Designing a minibinder against a DUF4828 protein

How can a small protein grip a surface that mixes aromatic rings with charges of both signs? That is the problem posed by this site on a DUF4828 domain-containing protein from Ligilactobacillus, where tyrosines and leucines lie among acidic residues and arginines. All structures and outcomes here are computed predictions, not measurements.

Target: MKLKRFGKRRPNLNRNKLRKLFRLNKKHPKQNNALPAIYSGNWKFIDERSSRTHHLLISSDLAISLDGRSLPGSVLNLSQKELVFLDTYGYHLRIDAVDAHPISVYDEADNRVYQLYAARPSNH

Starting binder, 92 residues: QLPPGGIRLTVRVEVEEPPGAEPVVEANEVPARKLSEAQLQAVAKPARKLLRDAARAPDDSEPIPLEPGQRLLSRTRSGGRIRLELEFNVPQ

Modelled complex:
């Protein structure tokens, strides 16, 4: 989205207020400030072959746990459309999102795509 | 029941618990020839997958699914490590 130029030069009022707003914005993670929030949460998916429900927890700094166990790895790509995570075993997880909401996960180790649903946390 | 004409490999993999370090993979006992890069990849990545499945299991009683040409020779979880010893039949 292109920024409007005319009439919005940030003139004089912007010195101190702009620095304070700029510092507040800089408190967000190295990724874009809104992007991790698309994916973070407590999710579940069903493996229909085994009828098992699996839980996928993505923290606000994008650490991943599967079924209550940490899955170590690193984020390779983070965008409005996807989160790509490479685990230390050499397999990718790809979470796809539509309208700022994750809808599916591809687990390369299974070579399958699963539908994601919000899991209900216990109260708090 | 390995298919004829394959290469049989013993593969050892291990990872520390809790996982934070990369798994270690060691392939030994290759009979009398060098493996191609493709043959090494055919072993290393599936071995790491089996180790990932073992690390997700709550204990060693949970079975690890194996593909054709893979055998589990040993599985231990002790001393803060998960270790598998595997036998793979890899085509030429």
């Amino acid at each position: 989205m292109k920024l409007k130029r005319f009439g919005k030069r940030r003139p004089n009022l912007n010195r101190n207020k702009l620095r304070k707003l700029f510092r507040l914005n800089k408190k967000h993670p190295k990724q874009n400030n809104a992007l991790p929030a698309i994916y973070s949460g407590n999710w579940k998916f069903i493996d229909e072959r085994s009828s098992r429900t699996h839980h996928l927890l993505i923290s606000s700094d994008l650490a991943i746990s599967l079924d209550g166990r940490s899955l170590p790895g690193s984020v390779l790509n983070l965008s409005q459309k996807e989160l790509v995570f490479l685990d230390t075993y050499g397999y990718h997880l790809r979470i796809d999102a539509v309208d700022a909401h994750p809808i599916s996960v591809y687990d390369e180790a299974d070579n399958r795509v699963y539908q994601l649903y919000a899991a209900r946390p216990s109260n708090h | 029941q390995l298919p004829p004409g394959g290469i049989r490999l013993t593969v050892r993999v291990e990872v520390e618990e809790p996982p934070g370090a990369e798994p270690v993979v060691e392939a030994n006992e290759v009979p009398a020839r060098k493996l191609s890069e493709a043959q090494l990849q055919a072993v290393a990545k599936p071995a790491r997958k089996l180790l990932r499945d073992a690390a997700r299991a709550p204990d060693d009683s949970e079975p690890i699914p194996l593909e054709p040409g893979q055998r589990l020779l040993s599985r231990t979880r002790s001393g803060g490590r998960i270790r598998l010893e595997l036998e793979f039949n890899v085509p030429q």

Each step mutates the incumbent, the best binder so far. Residues belong to the binder unless marked as the target's.

Step 1. How does Lys49→Ile/Arg52→Ile/Ala57→Glu fare? In the helix, Lys49 rests against target Tyr91 and Ala109, while Arg52 forms salt bridges with target Asp87 and Asp107 and touches target Tyr89 and Ala109. Loop residue Ala57 grazes target Arg69.

Result: It ranks lower, with no reliable placement on the target. Losing the salt bridges is a plausible cause, though no mutation is isolated.

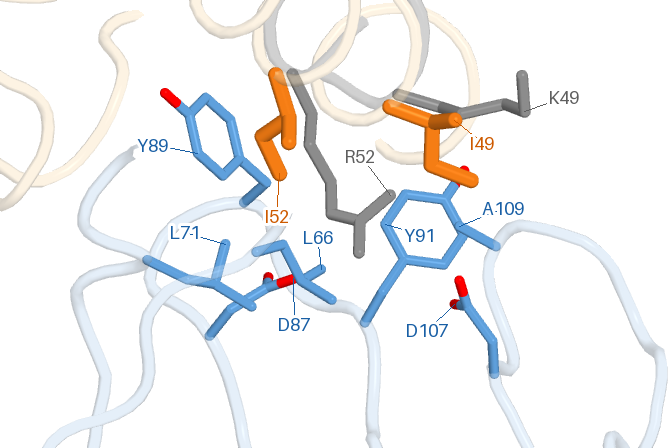
Lys49→Ile/Arg52→Ile near target Asp87, Tyr89, Tyr91 and Asp107, with old side chains gray, new ones orange and target residues blue. In every panel, a dashed line is a polar contact in that particular model; a bond that most other predictions lack is treated as absent in the text.

Step 2. What does Pro18→Ala do, at a loop position without lasting target contact?

Result: The variant ranks higher and becomes the incumbent. Ala18 makes no lasting contact either, but the binder shifts: Glu22 meets target Thr88, and Pro19 leaves target Pro72. Removing proline's backbone constraint may let the loop settle differently.

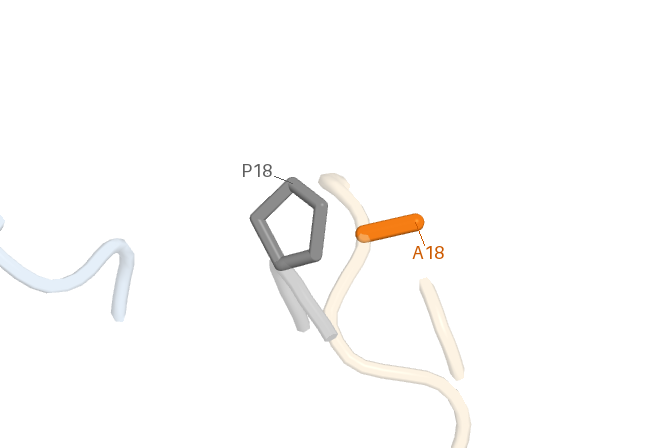
Pro18→Ala, with no target residue close enough to draw.

Step 3. What about Gly20→Ser/Ala27→Phe/Glu37→Asp? Loop residue Gly20 brushes target Pro72, Ala27 in strand 2 brushes target Lys4 and Arg5, and helical Glu37 has no steady partner.

Result: The ranking is essentially unchanged, and the incumbent stays. Ser20 still brushes target Pro72, while Phe27 and Asp37 hold no contact. Ala57 gains a backbone hydrogen bond to target Arg69 and Arg56 loses a salt bridge to target Asp107, changes that may cancel.

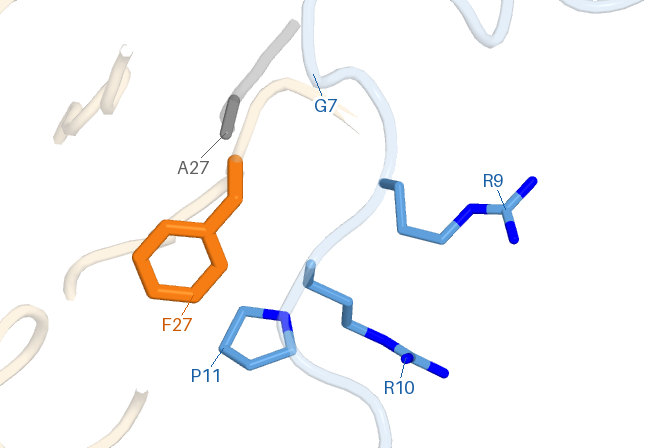
Ala27→Phe near target Gly7, Arg9, Arg10 and Pro11.

Step 4. Where does Glu22→Leu/Arg48→Val/Glu62→Arg rank? Helical Arg48 lies against target Tyr89 and hydrogen-bonds to its backbone. In the loops, Glu22 touches target Thr88 and Glu62 pairs with target Arg52.

Result: It ranks lower. In a shifted pose, Leu22 only grazes target Thr88, Val48 touches target Tyr89 without the hydrogen bond, and Arg62 puts positive charge beside target Arg52. Any of these could contribute.

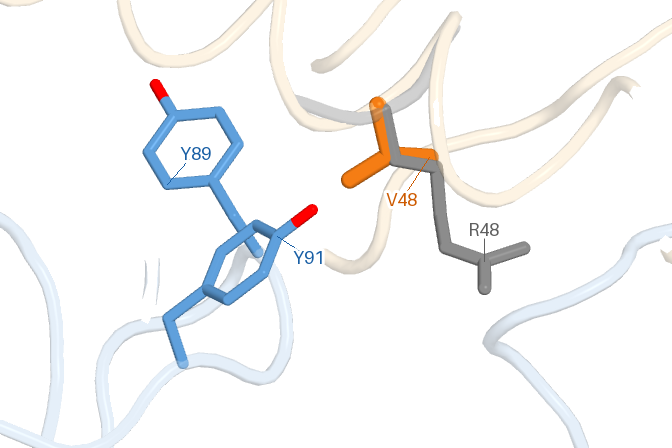
Arg48→Val beside target Tyr89 and Tyr91.

Step 5. What follows from Glu37→Phe alone, at a helix position with no steady target partner?

Result: The design ranks lower and has no dependable pose. Direct contacts do not explain this.

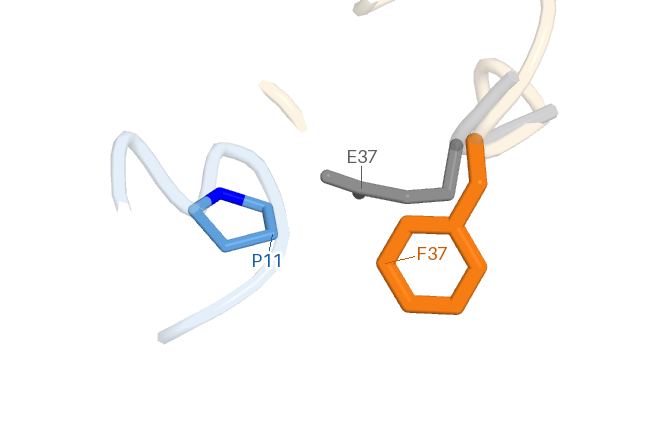
Glu37→Phe with target Pro11.

Step 6. Val15, in strand 1, just reaches target Tyr89. How does Val15→Ile compare?

Result: Isoleucine ranks higher and is carried forward. The pose adjusts and Ile15 sits against target Tyr89, suggesting that one extra carbon fills a gap beside the ring.

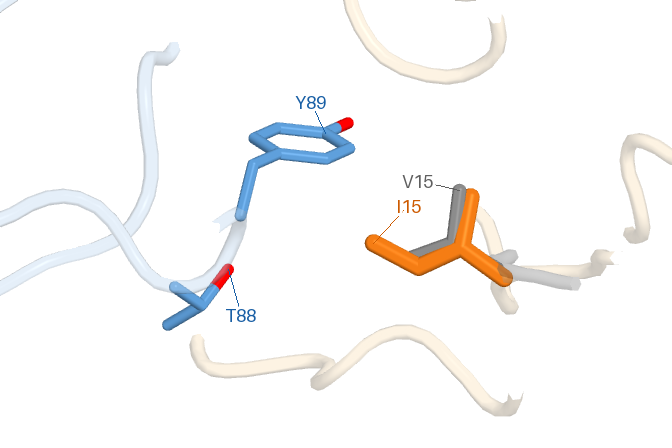
Val15→Ile beside target Thr88 and Tyr89.

Step 7. What happens with Ala27→Ile/Lys34→Gly/Asn89→Leu? These positions, in strand 2, a loop and strand 4 respectively, currently lack steady target contacts.

Result: The combination ranks higher and is the new incumbent. The binder moves and Ile27 grazes target Phe6, while Gly34 and Leu89 remain unengaged. So faint a contact explains little, and the credit cannot be divided.

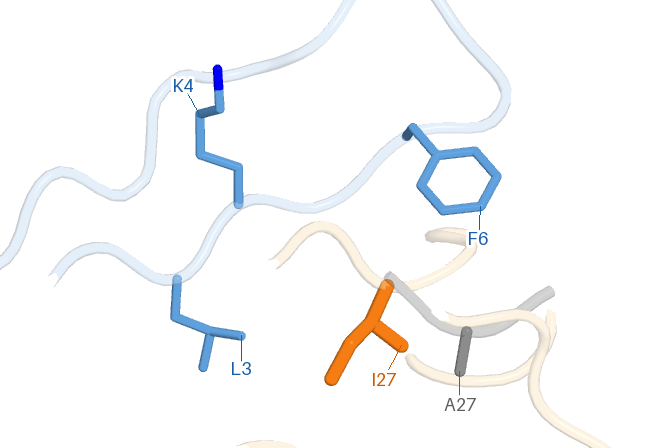
Ala27→Ile near target Leu3, Lys4 and Phe6.

Step 8. How does Asn28→Gln/Leu51→Tyr/Glu62→Gln fare? Loop residue Asn28 skims target Phe6 and Gly7, helical Leu51 leans on target Tyr89, and Glu62 pairs with target Arg52.

Result: It ranks far lower, without a reliable pose. Glutamine cannot form the salt bridge, and tyrosine may crowd the space that leucine fits.

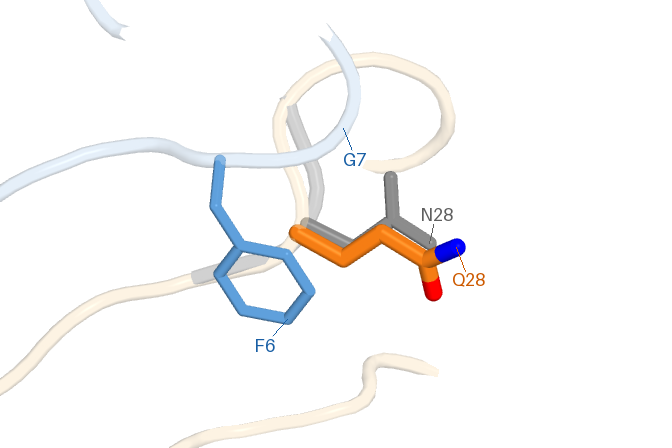
Asn28→Gln near target Phe6 and Gly7.

Step 9. Ala32 lies in a loop with no lasting target contact. What does Ala32→Glu do?

Result: This single mutation ranks far lower and leaves the binder's placement uncertain. The contacts offer no reason, though a larger, charged side chain might disturb the binder's own structure.

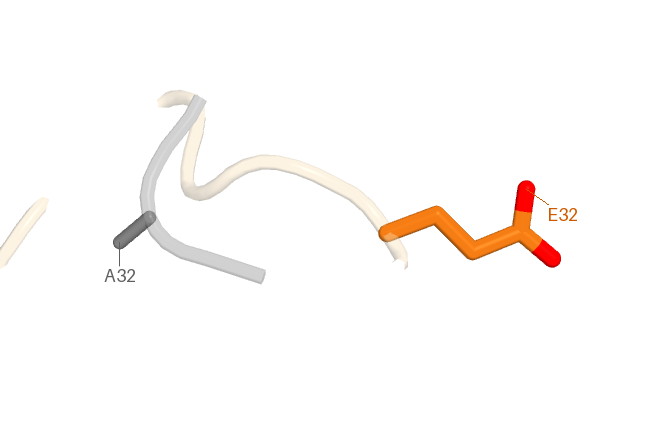
Ala32→Glu, with no target residue close enough to draw.

Step 10. What comes of Ile15→Val/Ile27→Phe/Pro58→Ala? Ile15 sits against target Tyr89, Ile27 grazes target Phe6, and the loop backbone at Pro58 hydrogen-bonds to target Arg69.

Result: The trio ranks far lower. The pose shifts and Phe27 finds no steady partner, yet Val15 still meets target Tyr89 and Ala58 keeps the hydrogen bond. Replacing both isoleucines may loosen the fit, but the contacts change little for so large a drop.

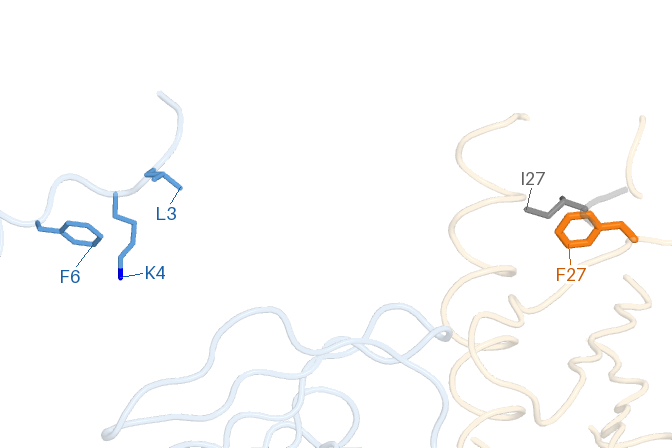
Ile27→Phe near target Leu3, Lys4 and Phe6.

Step 11. Where does Arg48→Gly/Arg56→Glu/Glu62→Met rank? Helical Arg56 hydrogen-bonds to target His54, touches target Leu66 and pairs with target Asp67. Arg48 holds target Tyr89, and Glu62 pairs with target Arg52.

Result: It ranks far lower, and no trustworthy pose emerges. All three replacements probably forfeit polar interactions, and Glu56 would be expected to repel target Asp67.

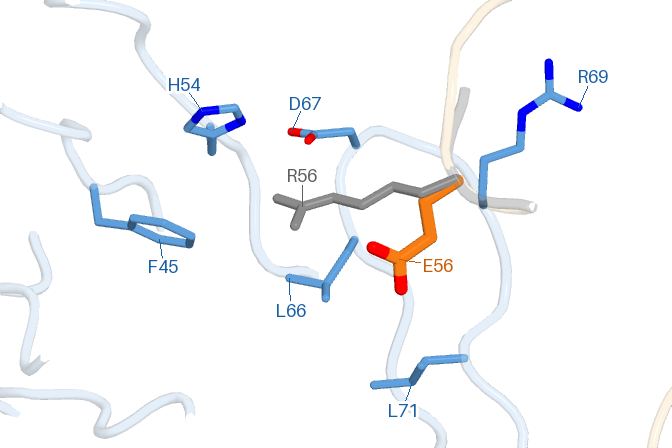
Arg56→Glu among target His54, Leu66, Asp67 and Arg69.

Step 12. What does Ile15→Val do by itself, where isoleucine rests on target Tyr89?

Result: Valine ranks far lower. It only skims target Tyr89, the binder shifts, and Arg56 loses its hydrogen bond to target His54. Ile15 thus seems to help position the wider interface, and this reversal could suffice to explain step 10.

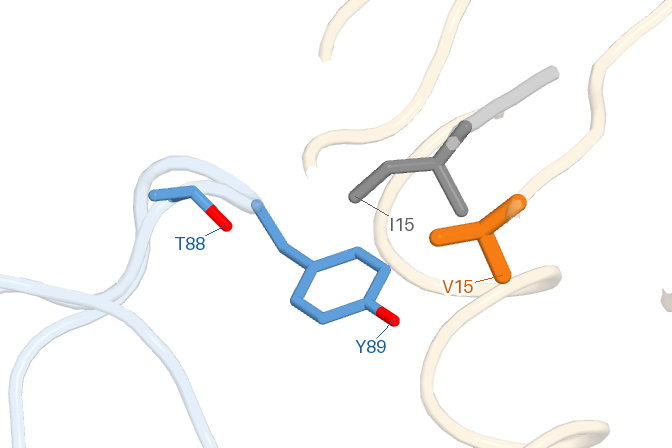
Ile15→Val beside target Thr88 and Tyr89.

Step 13. How does Ala21→Phe/Leu51→Met/Glu62→Trp compare? Loop residue Ala21 makes a backbone hydrogen bond to target Thr88, Leu51 touches target Tyr89, and Glu62 pairs with target Arg52.

Result: The variant ranks far lower and cannot be placed reliably. The missing negative charge and the added bulk are both suspects.

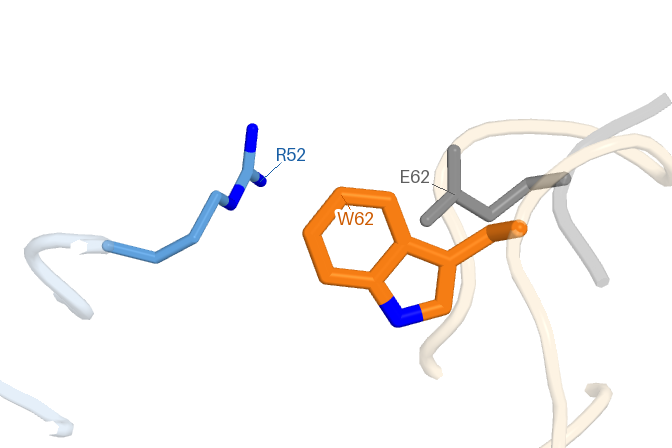
Glu62→Trp beside target Arg52.

Step 14. Glu26, in strand 2, forms a salt bridge with target Arg10. What follows from Glu26→Ile?

Result: The mutant ranks lower. The pose changes and Ile26 has no lasting contact, which suggests that the charge pair is useful.

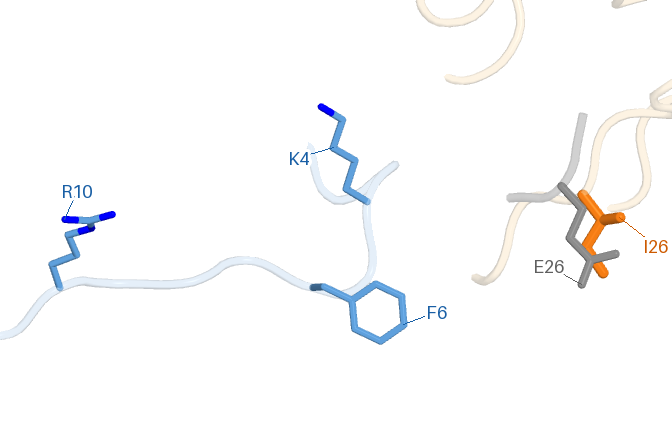
Glu26→Ile near target Lys4, Phe6 and Arg10.

Step 15. What about Ala21→Gln/Lys45→Leu/Arg48→Met? Ala21 hydrogen-bonds to target Thr88, and Arg48 to target Tyr89. Helical Lys45 lies against target Tyr91, makes a backbone hydrogen bond to it, and pairs with target Glu108.

Result: Together they rank far lower. Gln21 merely brushes target Thr88, Leu45 keeps only the backbone bond, and Met48 touches target Met1 and Tyr89 without hydrogen bonding. As the binder shifts, Glu22, Lys49 and Arg56 lose contacts with target Thr88, Ala109 and His54 respectively. Nonpolar side chains may be poor substitutes for ones that combine packing with a charged tip.

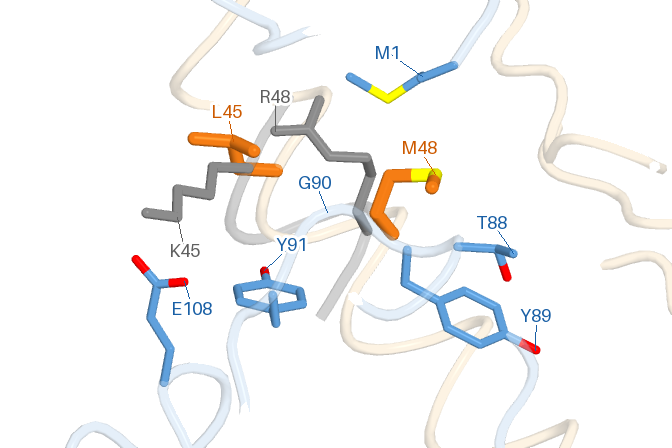
Lys45→Leu/Arg48→Met near target Met1, Tyr89, Tyr91 and Glu108.

Step 16. How does Thr10→Tyr/Ile27→Met/Lys49→Ile fare? Thr10 in strand 1 has no steady partner, Ile27 grazes target Phe6, and Lys49 rests against target Tyr91 and Ala109.

Result: It ranks far lower, with an uncertain pose. Branched isoleucine may fit position 49 less well than flexible lysine, but here, as in step 1, other mutations accompany it.

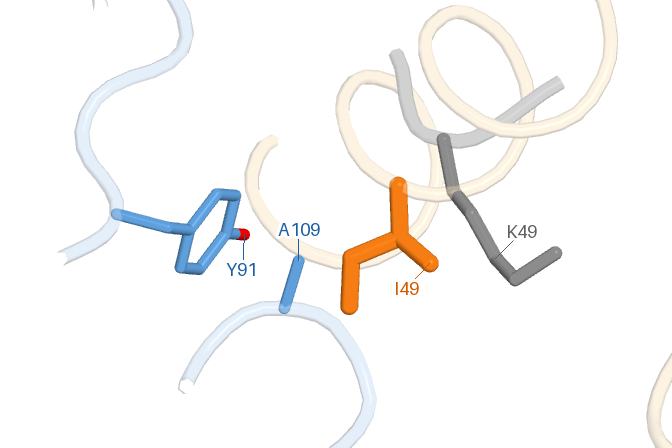
Lys49→Ile beside target Tyr91 and Ala109.

Step 17. What happens with Leu40→Ala/Pro58→Ala/Ser78→Arg? Helical Leu40 and Ser78 in strand 3 lack steady target contacts, and the Pro58 backbone hydrogen-bonds to target Arg69.

Result: This set ranks higher and is kept. The pose shifts, Ala58 preserves the backbone bond, and Ala40 and Arg78 remain unengaged. These contacts do not explain the gain or single out a mutation.

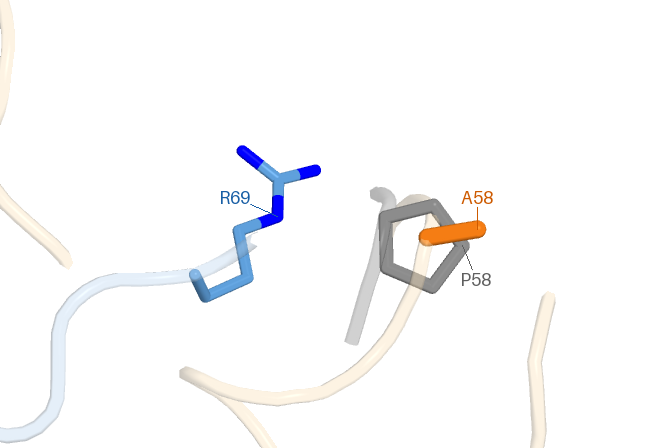
Pro58→Ala beside target Arg69.

The step 17 design is the best overall, ranking far higher than the start with a confidently predicted interface. It carries Val15→Ile/Pro18→Ala/Ala27→Ile/Lys34→Gly/Leu40→Ala/Pro58→Ala/Ser78→Arg/Asn89→Leu.

Final binder: QLPPGGIRLTVRVEIEEAPGAEPVVEINEVPARGLSEAQAQAVAKPARKLLRDAARAADDSEPIPLEPGQRLLSRTRRGGRIRLELEFLVPQ

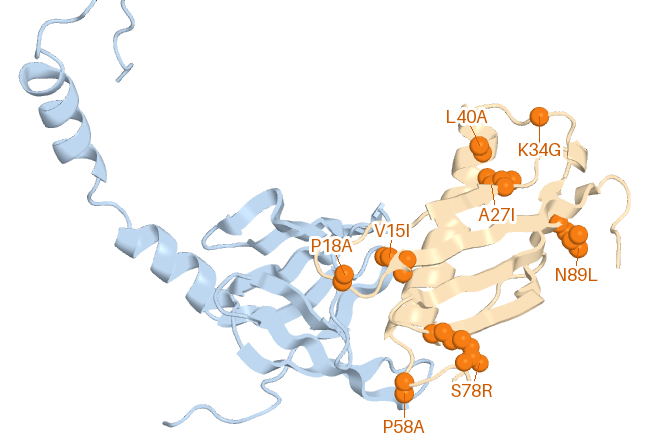
The final complex, with the target pale blue, the binder pale orange and side chains that differ from the start as orange spheres.

The predictions favor a binder that surrounds target Tyr89 with Ile15, Pro23, Arg48 and Leu51, and lays the long side chains of Lys45 and Lys49 against target Tyr91. Isoleucine over valine at position 15 is the clearest preference, tested alone in both directions. In the loops, alanine is favored over proline at 18, while backbone hydrogen bonds link Ala21 to target Thr88, and Ala57 and Ala58 to target Arg69.

Around this aromatic center, the predictions favor matched charges: binder Arg52 and Arg56 facing the target's Asp67, Asp87 and Asp107 between them, Glu62 facing target Arg52, and Glu17 facing target Arg69. They disfavor nonpolar replacements for the helix's interface lysines and arginines, and loss or reversal of charge at 56 and 62, although that evidence comes from combined mutations. Glu26→Ile, Ala32→Glu and Glu37→Phe are each disfavored alone, and the last two show that a position can matter without steadily touching the target.